Reshaping a minibinder against phosphopantetheine adenylyltransferase

A tyrosine sits on a helix of the target, its ring offering both a greasy face and a hydrogen-bonding tip, with acidic and hydrophobic residues close by. The target is phosphopantetheine adenylyltransferase from an Oscillospiraceae bacterium, an enzyme of coenzyme A synthesis. None of these binders has been made or tested, and every structure and binding effect is a prediction.

Target sequence: MKTAIVTGSFDPITTGHEDLIRRAAAIFDKVVIVIVANTEKQSGMFCAKDRLLFAEKLAEHLTAEGAGQVEAMLYGGLTSEAAHLAEAKFIVRGIRNASDFDYEYGLANIMKRFDRELETVFIPSAPQLSCVSATYVRELLKYGFSLDGAVPECIAALVRERFERK

Starting binder, 78 residues: MRRRFDRDGRRFTDEELEEIANILKEIFDANEERVIKILHRLADIDDIEELIEVIFYAFGFDGDDFDYFWDELMKILR

Folding the sequences together gives this model.
Amino acid sequence: MKTAIVTGSFDPITTGHEDLIRRAAAIFDKVVIVIVANTEKQSGMFCAKDRLLFAEKLAEHLTAEGAGQVEAMLYGGLTSEAAHLAEAKFIVRGIRNASDFDYEYGLANIMKRFDRELETVFIPSAPQLSCVSATYVRELLKYGFSLDGAVPECIAALVRERFERK
Amino acid sequence: MRRRFDRDGRRFTDEELEEIANILKEIFDANEERVIKILHRLADIDDIEELIEVIFYAFGFDGDDFDYFWDELMKILR
Repeated sequence: MKTAIVTGSFDPITTGHEDLIRRAAAIFDKVVIVIVANTEKQSGMFCAKDRLLFAEKLAEHLTAEGAGQVEAMLYGGLTSEAAHLAEAKFIVRGIRNASDFDYEYGLANIMKRFDRELETVFIPSAPQLSCVSATYVRELLKYGFSLDGAVPECIAALVRERFERK
Repeated sequence: MRRRFDRDGRRFTDEELEEIANILKEIFDANEERVIKILHRLADIDDIEELIEVIFYAFGFDGDDFDYFWDELMKILR
């Protein structure tokens, strides 16, 4: 069984993340979305529980549409520890451009210091999604703009609702 | 921020490592002892910005997340 993790703050999860996770689910037997958050502090736009809920709904949707087996978990420690908990030997990272690759390549080599068995796999982002980031989504929310194309459709209403409850 | 590089290559003092560890505890679920051990495994990275960037990566953040938190972190470190 080949399990991969996809890690990030996911504050909130975006269509760029969705595309990456869907494509990873077509390659690996299981993909685990790892929400990186301090479980004792509420930093960022969304609390850890909401970020996990968004990811769980997306995982449920992707699994139901037949993309593959997708799960989500919350973890505030090292990526290598999260990989161990998920029984994963692979980390999947998205690459939008050459600058991302230079950054990610160096850091993937350093990850070997934490777990020699953990392999990093890069997937090039779809060009039309390269401008979508959690930071961009947070700007859309702040100014009351549409989330269309930036947040997965299956969670867009939930994301807006949780932002507005604040 | 990843492209800005003009700090010296000096070793971190114990005080600097402790300050970094304290700030990182606010961001991650990590106790001080664990963060210090991680910093020592990365001691050959002698630029503080690069070291923190690597730590963020090791905890699963990407470069966009790093840029966002770096501005907040520098307010605290200063």

Every mutation is in the binder. Each variant is built on and compared with the parent, the best design so far.

Does p.Asp29Tyr weaken or strengthen the binder's predicted grip?

Result: Neither, it is essentially unchanged. Asp29, in a binder loop, touches target Asn38 and hydrogen-bonds to Thr39 and Gly76. Tyrosine gives up those bonds and lies against target Asn38 and Glu40, while other binder backbone bonds to Asn38 disappear. The ring's surface may offset the losses. The starting design remains the parent.

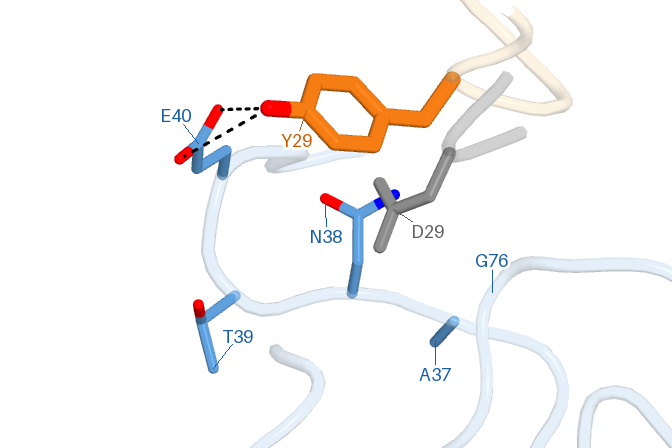
p.Asp29Tyr near target Asn38, Thr39, Glu40 and Gly76, with the old side chain gray, the new one orange and target residues blue. Each close-up shows one of several predicted models, with close polar atoms joined by dashes; a bond that most other predictions lack is treated as absent in the text.

Up, down or flat: how does p.Gly63Arg affect predicted binding?

Result: Up. Gly63, in the binder's fourth helix, hardly reaches target Tyr103, whereas arginine rests against it. The long side chain probably covers ring surface that glycine leaves bare, outweighing lost hydrogen bonds to target Asn38 and Thr39. This variant becomes the parent.

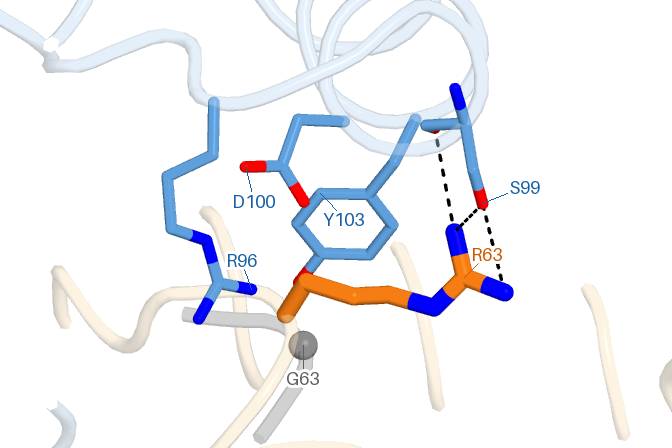
p.Gly63Arg with target Arg96, Asp100 and Tyr103.

Briefly: p.Tyr57Trp + p.Arg63Tyr and predicted binding?

Result: The pair impairs it. Tyr57, in the binder's third helix, lies along target Tyr103, Glu104, Leu107, Ala108 and Met111. Tryptophan leaves Tyr103, reaches Arg93 and hydrogen-bonds to Thr79 and Glu104. Binder Tyr63 keeps the Tyr103 contact and adds bonds to target Asp100 and Glu104. These richer contacts do not explain the decline, and this variant cannot apportion blame. The parent stays.

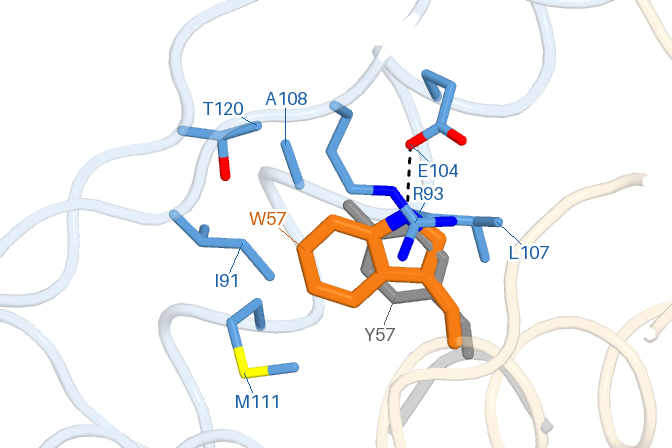
The p.Tyr57Trp half of the pair, among target Arg93, Glu104, Leu107, Ala108 and Met111.

Is p.Asp44Ser a good or a bad idea for modelled binding?

Result: A bad idea; predicted binding drops. Asp44, in the loop after the binder's second helix, forms a salt bridge with target Arg113. Neutral serine holds no steady contact, and binder Leu42 loses touch with Arg113 too. That arginine seems to favor an acidic partner, and Asp44 is retained.

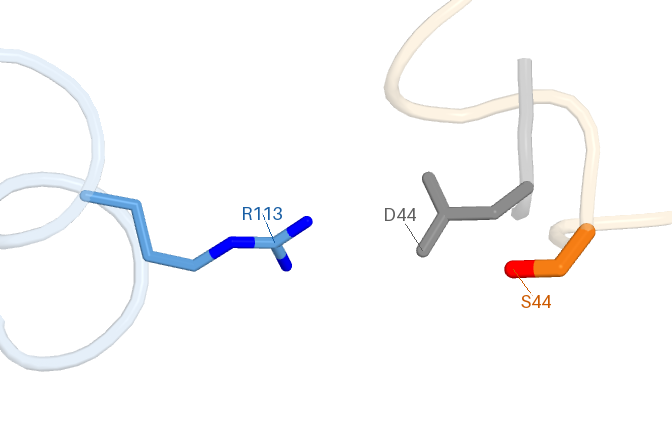
p.Asp44Ser beside target Arg113.

Could you advise whether p.Phe59Met weakens or strengthens the computed grip?

Result: It weakens it. Phe59, in the binder's third helix, lies against target Gly77; methionine touches Leu78 instead. Binder Arg41 gains a bond to the backbone of target Phe114, while binder Asp65 loses one to that of Ser9. A flat ring may cover the exposed backbone of a glycine better than a flexible chain does. Phe59 stays.

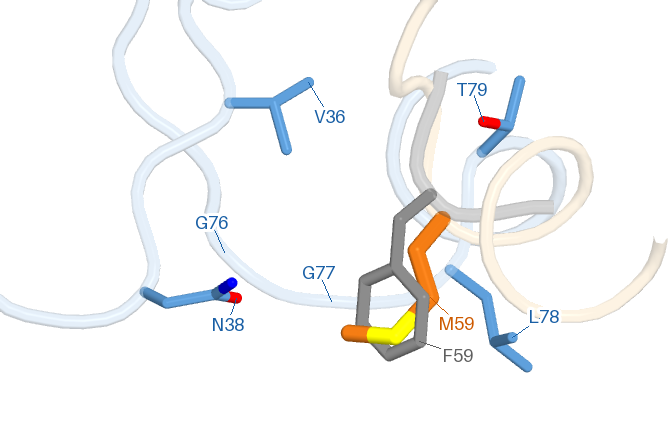
p.Phe59Met near target Gly76, Gly77, Leu78 and Thr79.

Answer with up, down or flat: what does p.Phe66Lys do to expected binding?

Result: Flat. Both side chains touch target Tyr103 from the binder's fourth helix, and binder Arg63 picks up a salt bridge with target Asp100. Lysine's hydrocarbon stem can apparently stand in for the ring here. With no gain, the parent is kept.

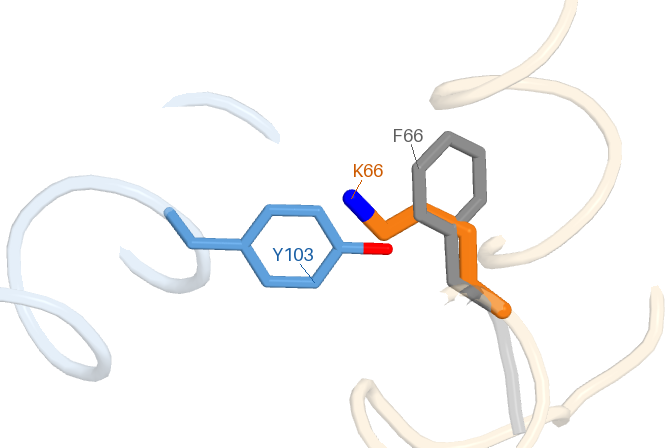
p.Phe66Lys beside target Tyr103.

In short: p.Phe28His and modelled binding?

Result: It impairs it severely, and the complex cannot be modelled with confidence. Phe28, in a binder loop, only grazes target Ser43, so its interface contacts do not explain this. Perhaps the hydrophobic ring supports the binder's own fold in a way polar histidine cannot. The mutation is dropped.

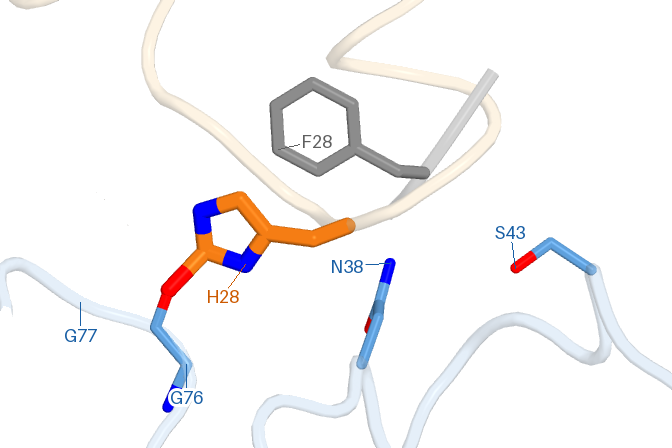
p.Phe28His near target Asn38, Ser43, Gly76 and Gly77.

What about p.Tyr57Trp alone: good idea or bad for predicted binding?

Result: Neither, really; it holds steady. Tryptophan keeps target Tyr103 and Leu107 but loses Glu104, Ala108 and Met111, so a different aromatic ring seems adequate. The earlier pair's decline therefore probably comes from p.Arg63Tyr or from the combination. The parent keeps Tyr57.

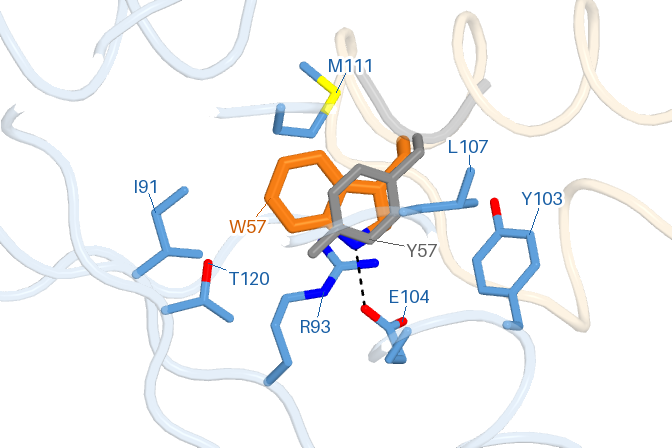
p.Tyr57Trp with target Tyr103, Glu104, Leu107 and Met111.

Would p.Phe59Leu weaken or strengthen the modelled grip?

Result: Weaken it. Leucine still touches target Gly77, though binder Asp29 loses contact with target Asn38. Together with methionine, this suggests that being hydrophobic is not enough at position 59 and that the ring's size or flatness matters. The parent is unchanged.

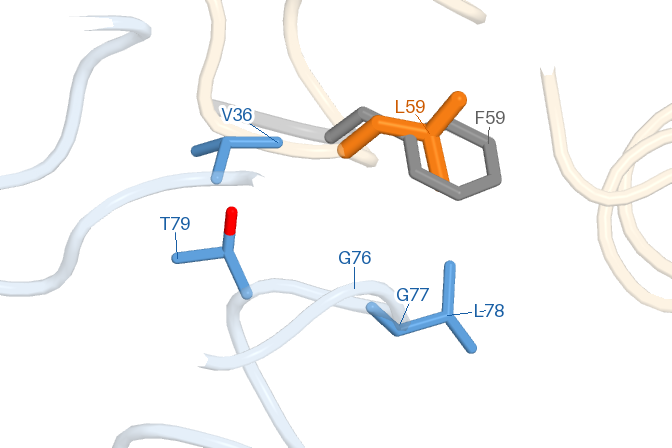
p.Phe59Leu near target Val36, Gly77 and Leu78.

Up, down or flat: where does p.Tyr57Glu send predicted binding?

Result: Far down, with no reliable placement of the binder. The mutation removes the ring from target Leu107, Ala108 and Met111 and offers a negative charge to that greasy patch, beside acidic Glu104. Such a mismatch would explain why tryptophan is tolerated and glutamate is not. Tyr57 remains.

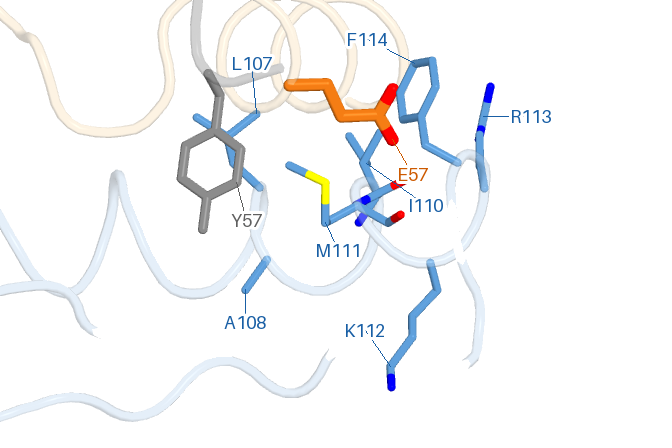
p.Tyr57Glu laid onto the parent's pose, near target Leu107, Ala108, Met111 and Phe114.

Briefly: p.Asn31Asp + p.Leu42Glu and computed binding?

Result: The pair improves it. In a binder loop, Asn31 has no steady contact and aspartate just brushes target Gly76. In the second helix, Leu42 touches target Arg113 and Phe114, whereas glutamate forms a salt bridge with Arg113, which binder Asp44 relinquishes. Binder Arg34 also settles against target Leu78 and Glu81. Neither mutation is tried alone, so neither earns sole credit. Both enter the new parent.

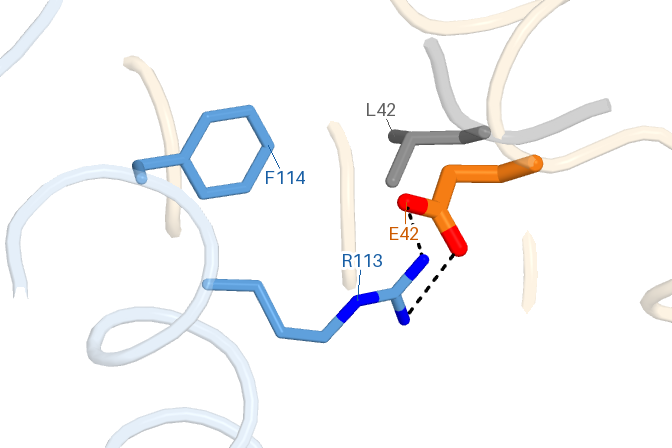
The p.Leu42Glu half of the pair, with target Arg113 and Phe114.

And p.Glu53Asp: good or bad idea for expected binding?

Result: A good idea; predicted affinity rises. Glu53, in the binder's third helix, rests on target Leu107. The shorter aspartate touches Tyr103 and hydrogen-bonds to it, plausibly a better use of a carboxylate. Binder Asp62 gains a bond to target His17 and binder Phe66 reaches Leu107, although backbone bonds to target Arg93 and Tyr103 lapse. This is the new parent.

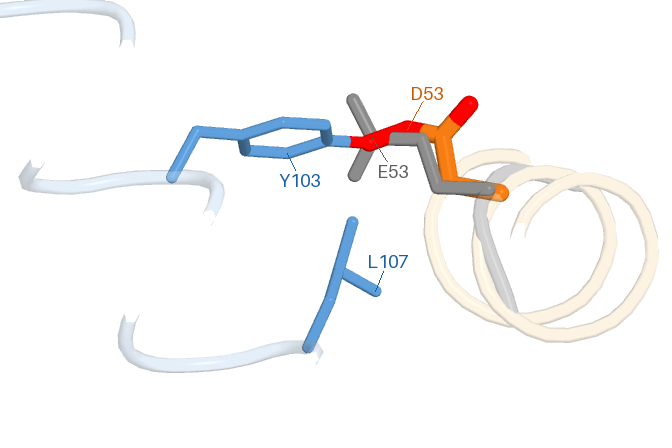
p.Glu53Asp with target Tyr103 and Leu107.

Could you say whether p.Phe59Ser weakens or strengthens the predicted grip?

Result: It weakens it greatly, leaving no trustworthy model of the complex. In this parent, binder Phe59 covers target Gly77 and Leu78. Small, polar serine presumably supplies neither the ring's shape nor the greasy bulk that methionine and leucine retain. Phe59 is kept.

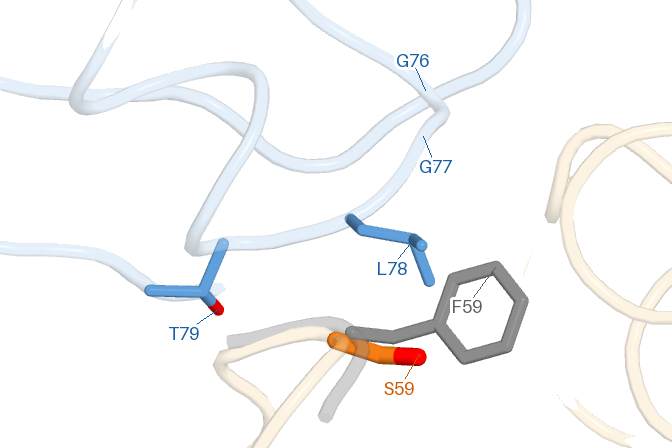
p.Phe59Ser near target Gly76, Gly77, Leu78 and Thr79.

Up, down or flat: how does p.Gly60Ser + p.Asp65His affect modelled binding?

Result: Sharply down, and the binder's position becomes uncertain. Gly60, in a binder loop, hydrogen-bonds through its backbone to target Thr7, Gly8 and Thr79. Asp65, in the fourth helix, bonds to target Ser9. Serine may crowd a close backbone approach, and histidine may spoil the Ser9 bonds, but either or both could be responsible. Neither is carried forward.

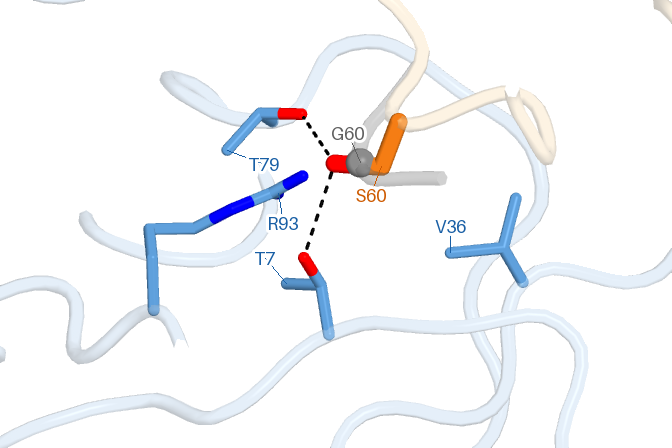
The p.Gly60Ser half of the pair, near target Thr7, Val36, Thr79 and Arg93.

In brief: p.Ile38Ala and predicted binding?

Result: It improves it. Ile38, in the binder's second helix, only skims target Leu78 and Phe114, and alanine only skims Leu78. The gains lie elsewhere: the backbones of binder Lys25 and Ile27 bond to target Lys41 and Ser43, and binder Asp29 meets target Ala37, though binder Arg34 leaves Leu78. Less bulk may let the binder settle closer to this target loop. The variant becomes the parent.

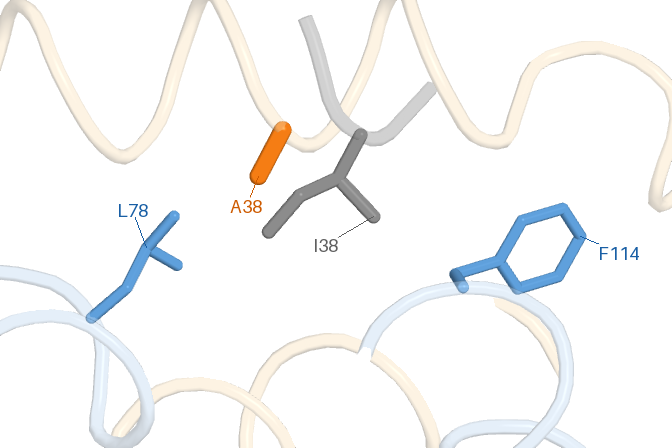
p.Ile38Ala with target Leu78 and Phe114.

Is p.Asp29Gly a good or a bad idea for computed binding?

Result: A bad idea; predicted binding falls. Binder Asp29 now nestles against target Ala37, Lys41 and Gln42, hydrogen-bonds to Asn38 and Ser43, and forms a salt bridge with Arg51. Glycine keeps only a backbone bond to Asn38, and binder Ile27 and Asp31 lose contacts too. Tyrosine was tolerated when this network was different, and it offers surface that glycine lacks, which may explain the contrast. Asp29 stays.

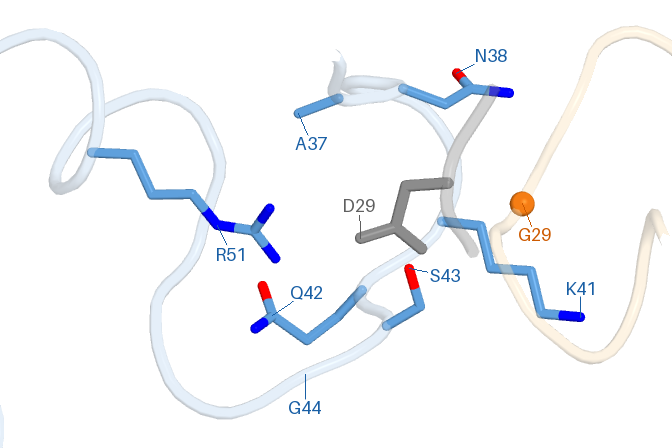
p.Asp29Gly among target Asn38, Lys41, Gln42, Ser43 and Arg51.

The best design overall carries p.Asn31Asp + p.Ile38Ala + p.Leu42Glu + p.Glu53Asp + p.Gly63Arg. It is predicted to bind far better than the starting design, with a confidently modelled interface.

Final binder: MRRRFDRDGRRFTDEELEEIANILKEIFDADEERVIKALHREADIDDIEELIDVIFYAFGFDRDDFDYFWDELMKILR

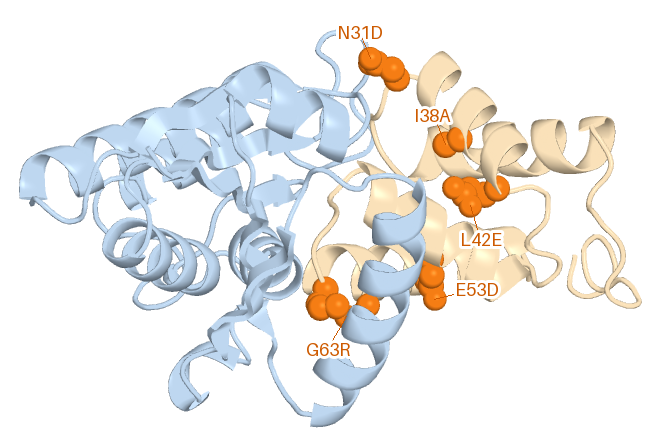
The final complex, with the target pale blue, the binder pale orange and side chains that differ from the start as orange spheres.

What does this target want? The predictions favor an aromatic ring at binder position 57, against target Leu107, Ala108 and Met111, and phenylalanine at 59, over target Gly77 and Leu78. Around target Tyr103 they favor a short hydrogen-bonding acid at 53 and arginine at 63, which in the final model also bridges to target Asp100 and Glu104. Position 66 accepts phenylalanine or lysine.

Toward the target's Asn38 loop and Arg51, the models favor aspartate at binder position 29, with a small side chain at 38. Acids at 31 and 42 are favored as a pair, and an acid near target Arg113 seems useful earlier on, although the final model lacks that salt bridge. Binder Gly60 and Asp65 are best left facing the target stretch from Thr7 to Ser9, with the caveat that they are only changed together. The predictions argue against a negative charge at 57, non-aromatic replacements at 59, glycine at 29, serine at 44 and histidine at 28, even though Phe28 scarcely meets the target.